The binder covered a surface of the phosphomethylpyrimidine kinase ThiD from Mycobacteriales made up of a β-strand, the neighbouring helices and part of the C-terminal tail. In the starting design, a 74-residue minibinder, the fourth strand paired with the target's strand while the helix lay against a target helix. All structures and effects on binding described here came from a structure prediction model, so they are plausible estimates and not measurements.

Target sequence: MVAGQIEAVVTDIGVQAAKTGMLASSRIVATVAATWRRLELSVPLVVDPVCASMHGDPLLAPSALDSLRGQLFPLATLLTPNLDEARLLVDIEVVDAESQRAAAKALHALGPQWVLVKGGHLRSSDGSCDLLYDGVSCYQFDAQRLPTGDDHGGGDTLATAIAAALAHGFTVPDAVDFGKRWVTECLRAAYPLGRGHGPVSPLFRLS

Starting binder sequence: MSDAFERAARRARRIYRRLRDAAKRSGIKVRLVGPEVVDDFDGDDEVYIHRLELEDDDDDYGPLYFIEPVRRRR

The first design carried the binder mutations I28Y/F66N. Binder I28, in a loop, had rested on target R27, I28 and T31, and F66, in the fourth strand, on target A18, W36 and L41. Predicted affinity was much lower, and the model could not place the binder reliably. Putting a polar amide into a hydrophobic patch was a plausible cause, although the two mutations were not separated.

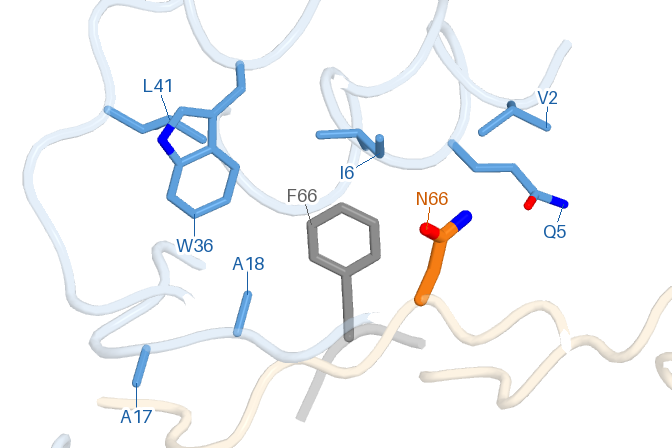
Binder F66N with target V2, Q5, I6, A17, A18, W36 and L41, showing the old side chain in gray, the new one in orange and target residues in blue. Dashes in these pictures mark polar contacts in a single prediction; the text goes by what most predictions agree on, which may be fewer bonds.

D56A removed a third-strand carboxylate that hydrogen-bonded to target S25. By the model, this design was far less likely to bind than the start. No dependable binding position emerged, suggesting that the aspartate helped anchor this end of the interface.

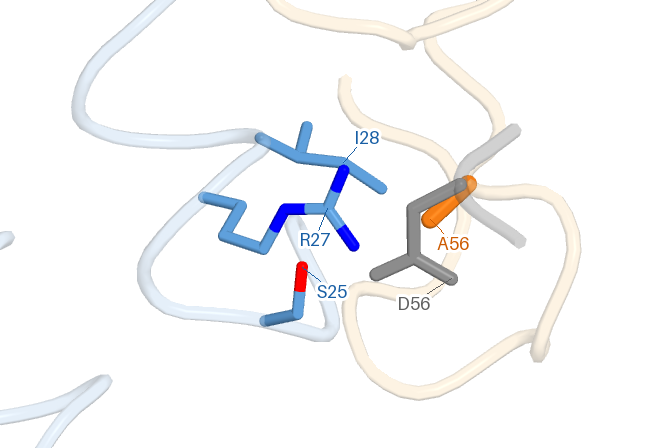
D56A, overlaid on the earlier design's pose, with target S25, R27 and I28.

D60N altered a fourth-strand residue lying against target A24 and S25. Predicted affinity was higher, and this became the best design so far. N60 kept the same neighbours, so the contacts did not explain the gain; removing a charge from a crowded run of binder aspartates may have helped.

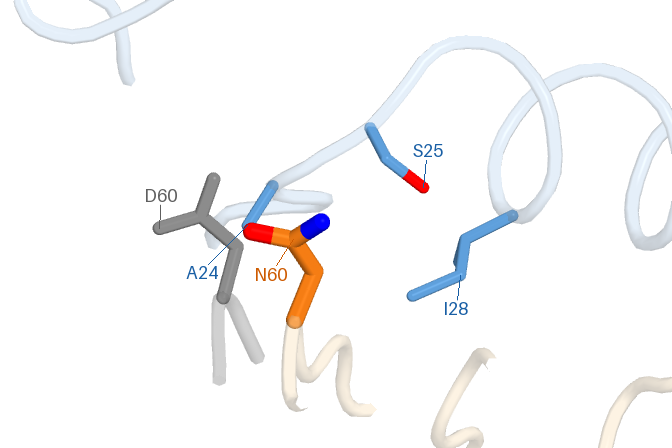
D60N with target A24, S25 and I28.

A22E/V37I was added next. Binder A22, in the helix, had touched target T35, whereas V37, in the second strand, had no consistent target contact. The model rated the design more likely to bind, and both mutations were carried forward. E22 lay against target A34 and T35 and formed a salt bridge with target R38, while binder I37 still made no lasting contact. The new charge pair was the more obvious explanation, but it was not tested alone.

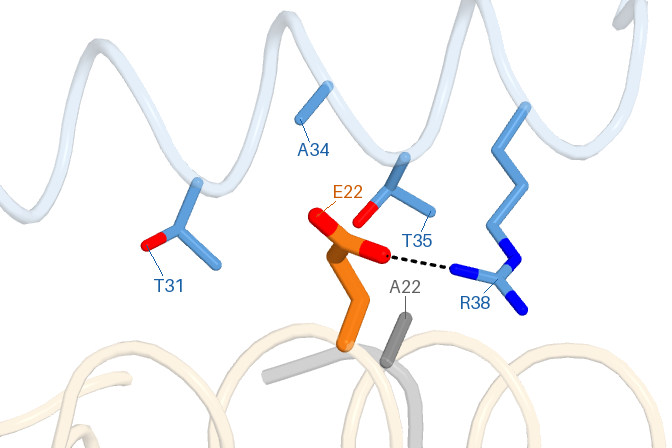
A22E with target T31, A34, T35 and R38.

R18K/E36H changed a helix arginine resting on target L39 and a second-strand glutamate that grazed target S207. Predicted affinity was essentially unchanged, and the pair was not kept. K18 met target V9 and H36 met target L206, apparently trading one set of modest contacts for another.

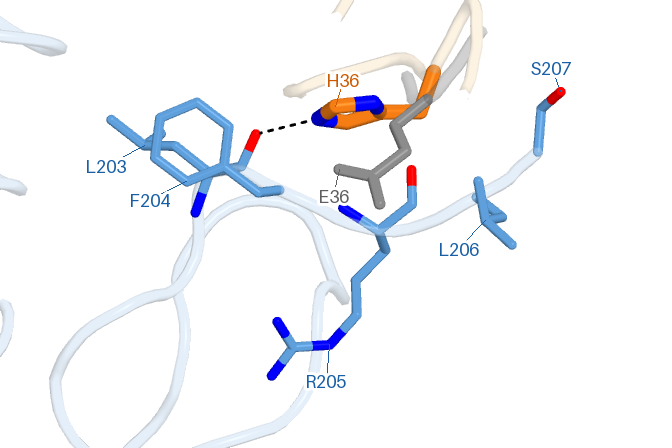
E36H with target L203, F204, R205, L206 and S207.

V47A shortened a third-strand side chain that sat against target A164. The design was less likely to bind, by the model, and was dropped. A47 still reached target A164, but binder F41 moved from target W182 and E185 toward A164 and F178. The smaller side chain may have let the neighbouring loop settle less favorably.

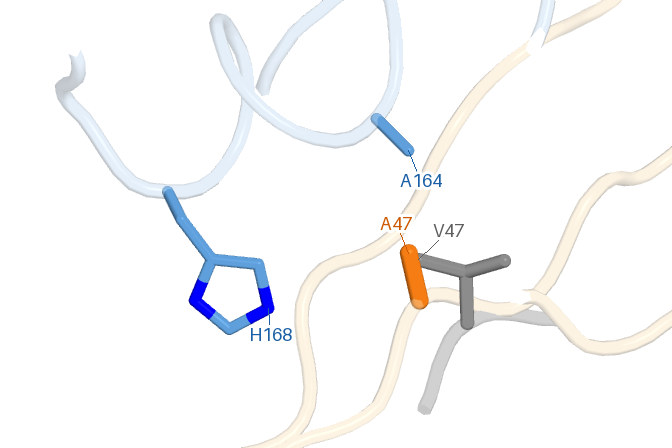
V47A with target A164 and H168.

E22D/G62R shortened the glutamate that paired with target R38 and replaced a fourth-strand glycine in slight contact with target M22, L23 and I28. Predicted affinity fell far below that of the best design so far. The model found no reliable arrangement for the complex. Arginine was probably too large for the space beside the glycine, though the shorter reach of aspartate could also have contributed.

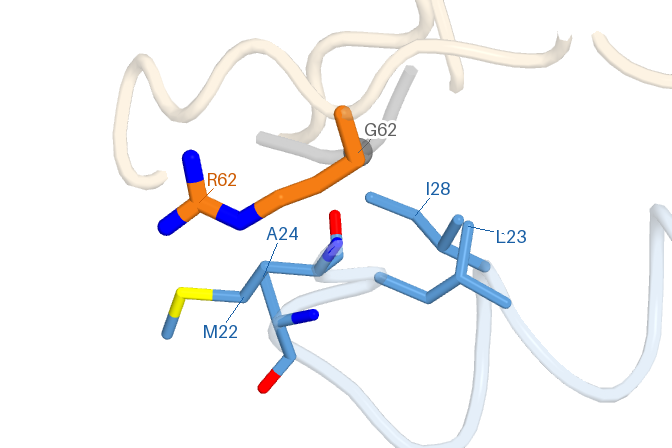
G62R with target M22, L23, A24 and I28.

In D45T/P63Y, the loop residue D45 had touched target H168, and P63, in the fourth strand, had made a backbone hydrogen bond with target G21. Predicted affinity rose, making this the best design so far. T45 lay against target F170 and F178, and the Y63 backbone bonded to both G21 and M22 of the target. Replacing proline frees a backbone NH for strand pairing, and threonine suits aromatic neighbours better than aspartate does, so either mutation could have been responsible.

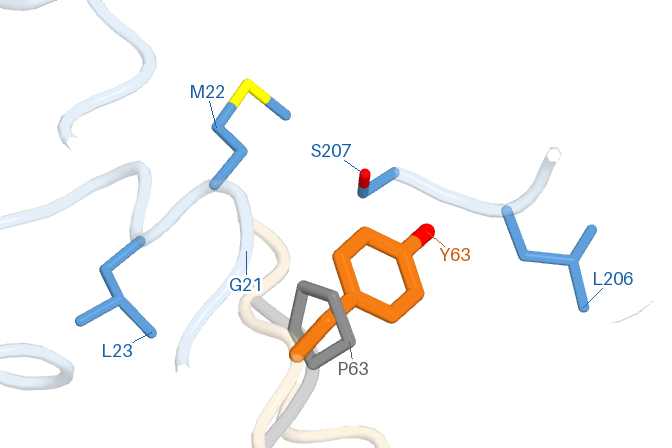
P63Y with target G21, M22, L23, L206 and S207.

R11A trimmed a helix arginine that leaned on target I13. The model found the design about as likely to bind, and R11 was retained. Alanine still touched target I13, which suggested that this contact needed neither the length nor the charge of arginine.

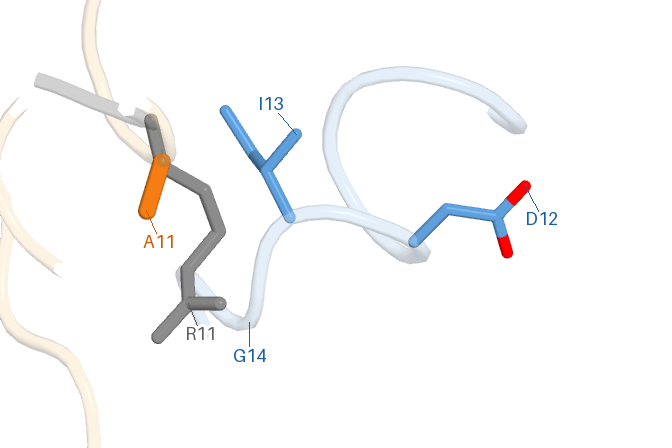
R11A with target D12, I13 and G14.

V47A was then tried in the background containing T45 and Y63, with the valine again against target A164. This time predicted affinity was about level, and the mutation was not adopted. A47 only brushed target A164, while binder T45 gained a contact with target A165. The threonine may have compensated for the smaller side chain, which would explain why the same mutation had been costly earlier.

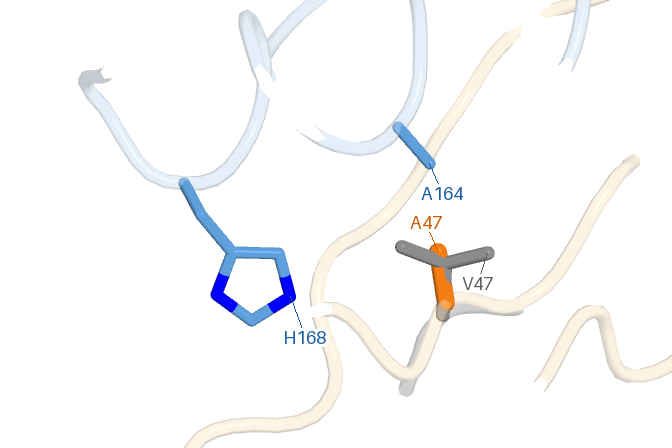
V47A with target A164 and H168.

I28Y/G62Y placed tyrosines at a loop position touching target R27 and T31 and at the glycine beside target M22, L23 and I28. Predicted affinity was lower, and neither was kept. Y62 pressed on target V2 and I28, Y28 scarcely reached target R27, and the binder shifted, losing the salt bridge from its E22 to target R38. The added bulk at one or both positions seemed to have displaced it.

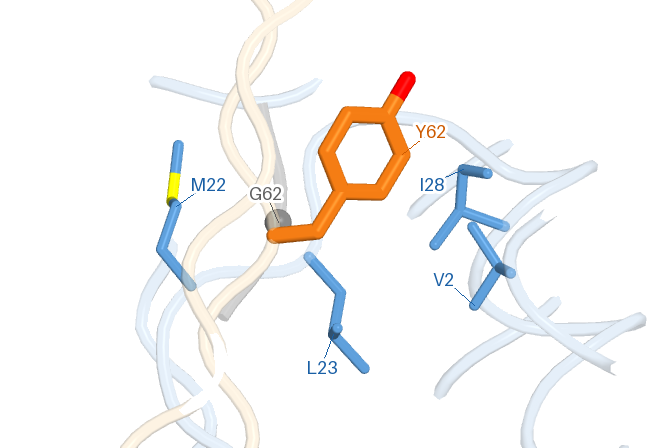
G62Y with target V2, M22, L23 and I28.

Y65E replaced a fourth-strand tyrosine that paired through its backbone with target K19 and lay against target K19 and T20. There was no appreciable change in predicted affinity, so the tyrosine stayed. E65 preserved the backbone bond and added a salt bridge to target K19, but binder Y63 lost its hydrogen bond to target G21. Gains and losses may have cancelled.

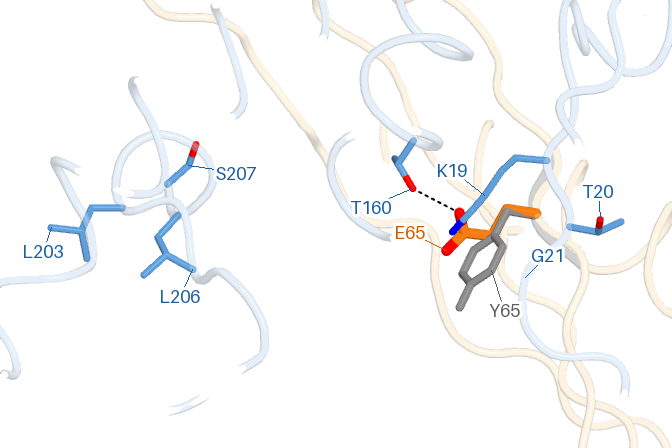
Y65E with target K19, T20, G21, T160, L203, L206 and S207.

D39E lengthened an acidic loop residue that only skimmed target W182. By the model, binding was about equally likely, and the mutation was set aside. E39 made only glancing contact with target W182 and R205, so the extra methylene appeared to add little.

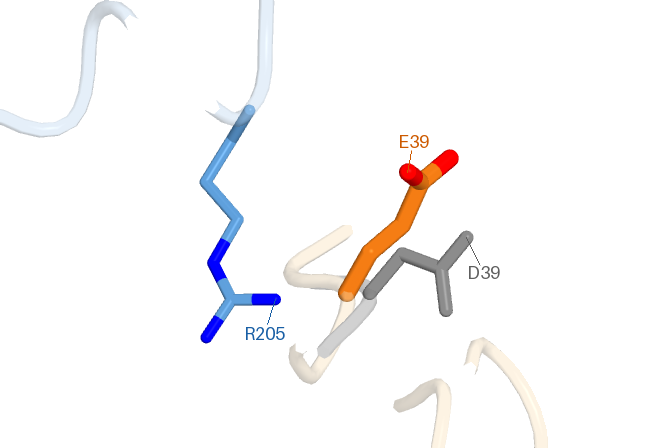
D39E with target R205.

G62T changed only the glycine next to target M22, L23 and I28. Predicted affinity was much lower than for the best design so far. T62 hydrogen-bonded to the backbone of target M22 and contacted target L23 and I28, yet binder R11 and I15 came away from target I13. Along with the arginine and tyrosine designs, this suggested that a side chain here disturbed the wider fit, even when it made contacts of its own.

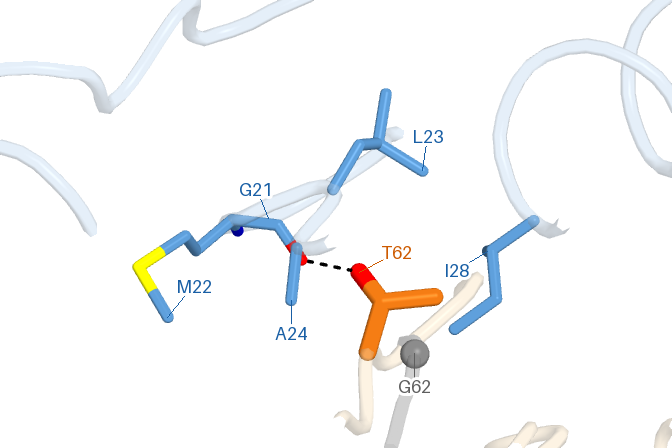
G62T with target G21, M22, L23, A24 and I28.

E36G removed a second-strand side chain that by then rested on target L203. Predicted affinity held steady, and the glutamate was retained. G36 lay only loosely near target R205 and L206. As with the earlier histidine, the result implied that this position contributed little.

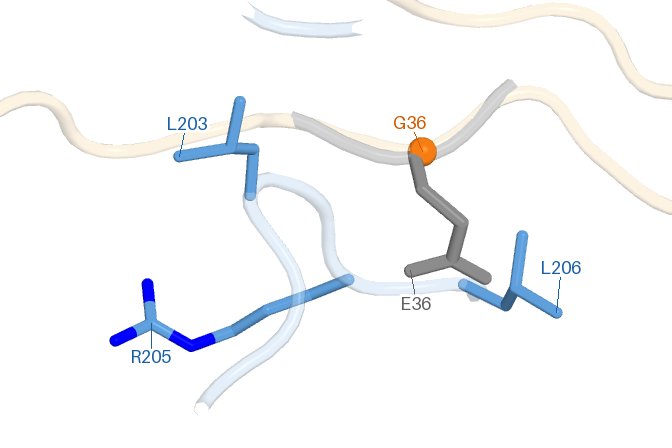
E36G with target L203, R205 and L206.

R14Y replaced a helix arginine that formed a salt bridge with target D12. The design was more likely to bind, by the model, and became the best design so far. Y14 and binder R18 now lay against target L39, binder L19 and E22 gained contact with target T31, and binder R11 and I15 left target I13. An aromatic ring on leucine probably helped seat the binder helix along the target helix, outweighing the lost charge pair.

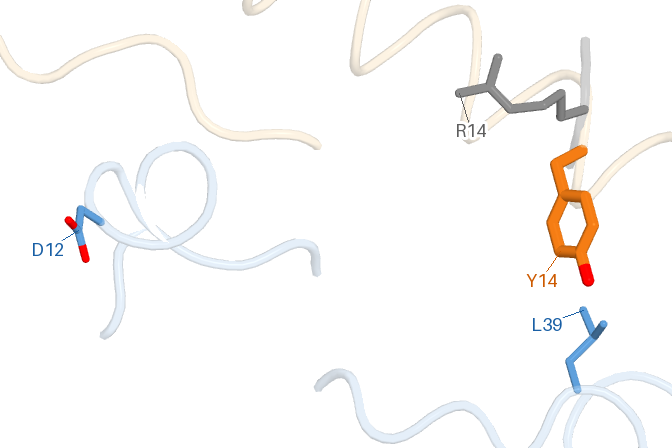
R14Y with target D12 and L39.

Y61T/Y63V exchanged two fourth-strand tyrosines for β-branched residues. The Y61 backbone had bonded to target A24, and that of Y63 to target G21 and M22. Predicted affinity was similar, and both tyrosines stayed. All of these hydrogen bonds persisted, and V63 also nestled against target G21, consistent with positions that acted mainly through their backbone.

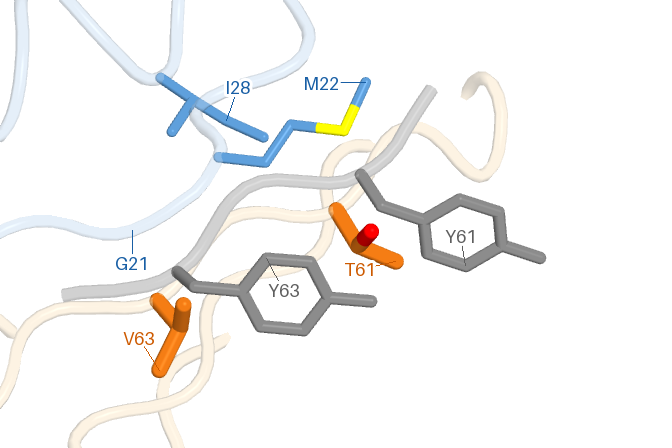
Y61T and Y63V with target G21, M22 and I28.

Y14R/Y63V restored arginine in place of the tyrosine on target L39 and again put valine opposite target G21 and M22. The model gave lower predicted affinity, and the design was discarded. R14 found no stable partner on the target, whereas V63 kept the strand pairing. Because Y63V had been tolerated in the preceding design, losing Y14 was the likelier cause.

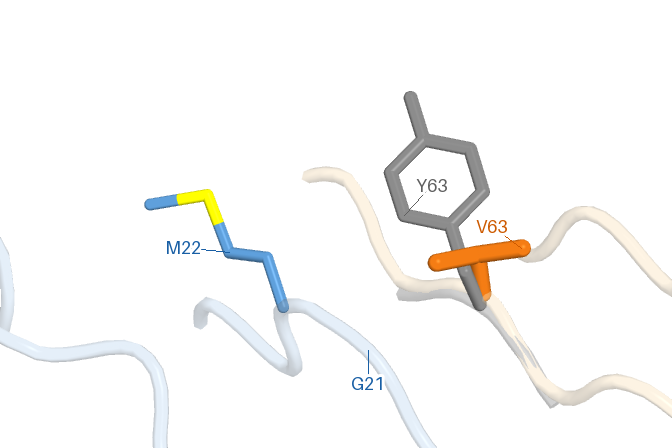
Y63V with target G21 and M22.

The best design overall carried R14Y/A22E/V37I/D45T/D60N/P63Y. Its predicted affinity was far higher than that of the start, and its interface was modelled with confidence.

Final binder sequence: MSDAFERAARRARYIYRRLRDEAKRSGIKVRLVGPEIVDDFDGDTEVYIHRLELEDDDDNYGYLYFIEPVRRRR

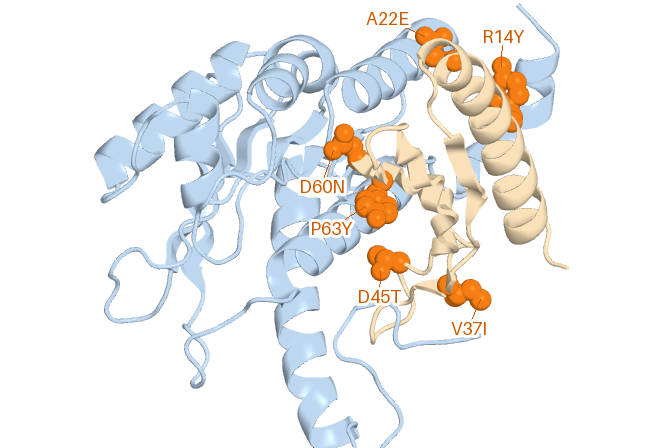
The final complex, with the target in pale blue, the binder in pale orange and side chains that differ from the start as orange spheres.

Taken together, the predictions favored a binder strand whose positions 61, 63, 65 and 67 paired through the backbone with the target between A17 and A24. Side chains at binder 61, 63 and 65 could vary, although a residue with a free backbone NH appeared preferable to proline at 63. Hydrophobic residues accompanied this pairing: binder F66 on target A18, W36 and L41, binder I67 on target A163 and A164, and binder P69 on target V15, A167 and H168. At the other end of the strand, the model preferred glycine at binder 62, neutral asparagine at 60, and aspartate at 56 facing target S25 and R27.

On the binder helix, the predictions favored tyrosine over arginine at 14, against target L39. Glutamate at binder 22 and threonine at loop position 45 each arrived in a favorable pair of mutations, so their individual value remained uncertain, and the salt bridge from E22 to target R38 was absent from the final model. Valine was the safer choice at binder 47, while the substitutions tried at 11, 18, 36 and 39 made little difference. The changes to avoid, by the model, were adding a side chain at binder 62, stripping the carboxylate from 56 and, less certainly, making 66 polar or 28 bulky.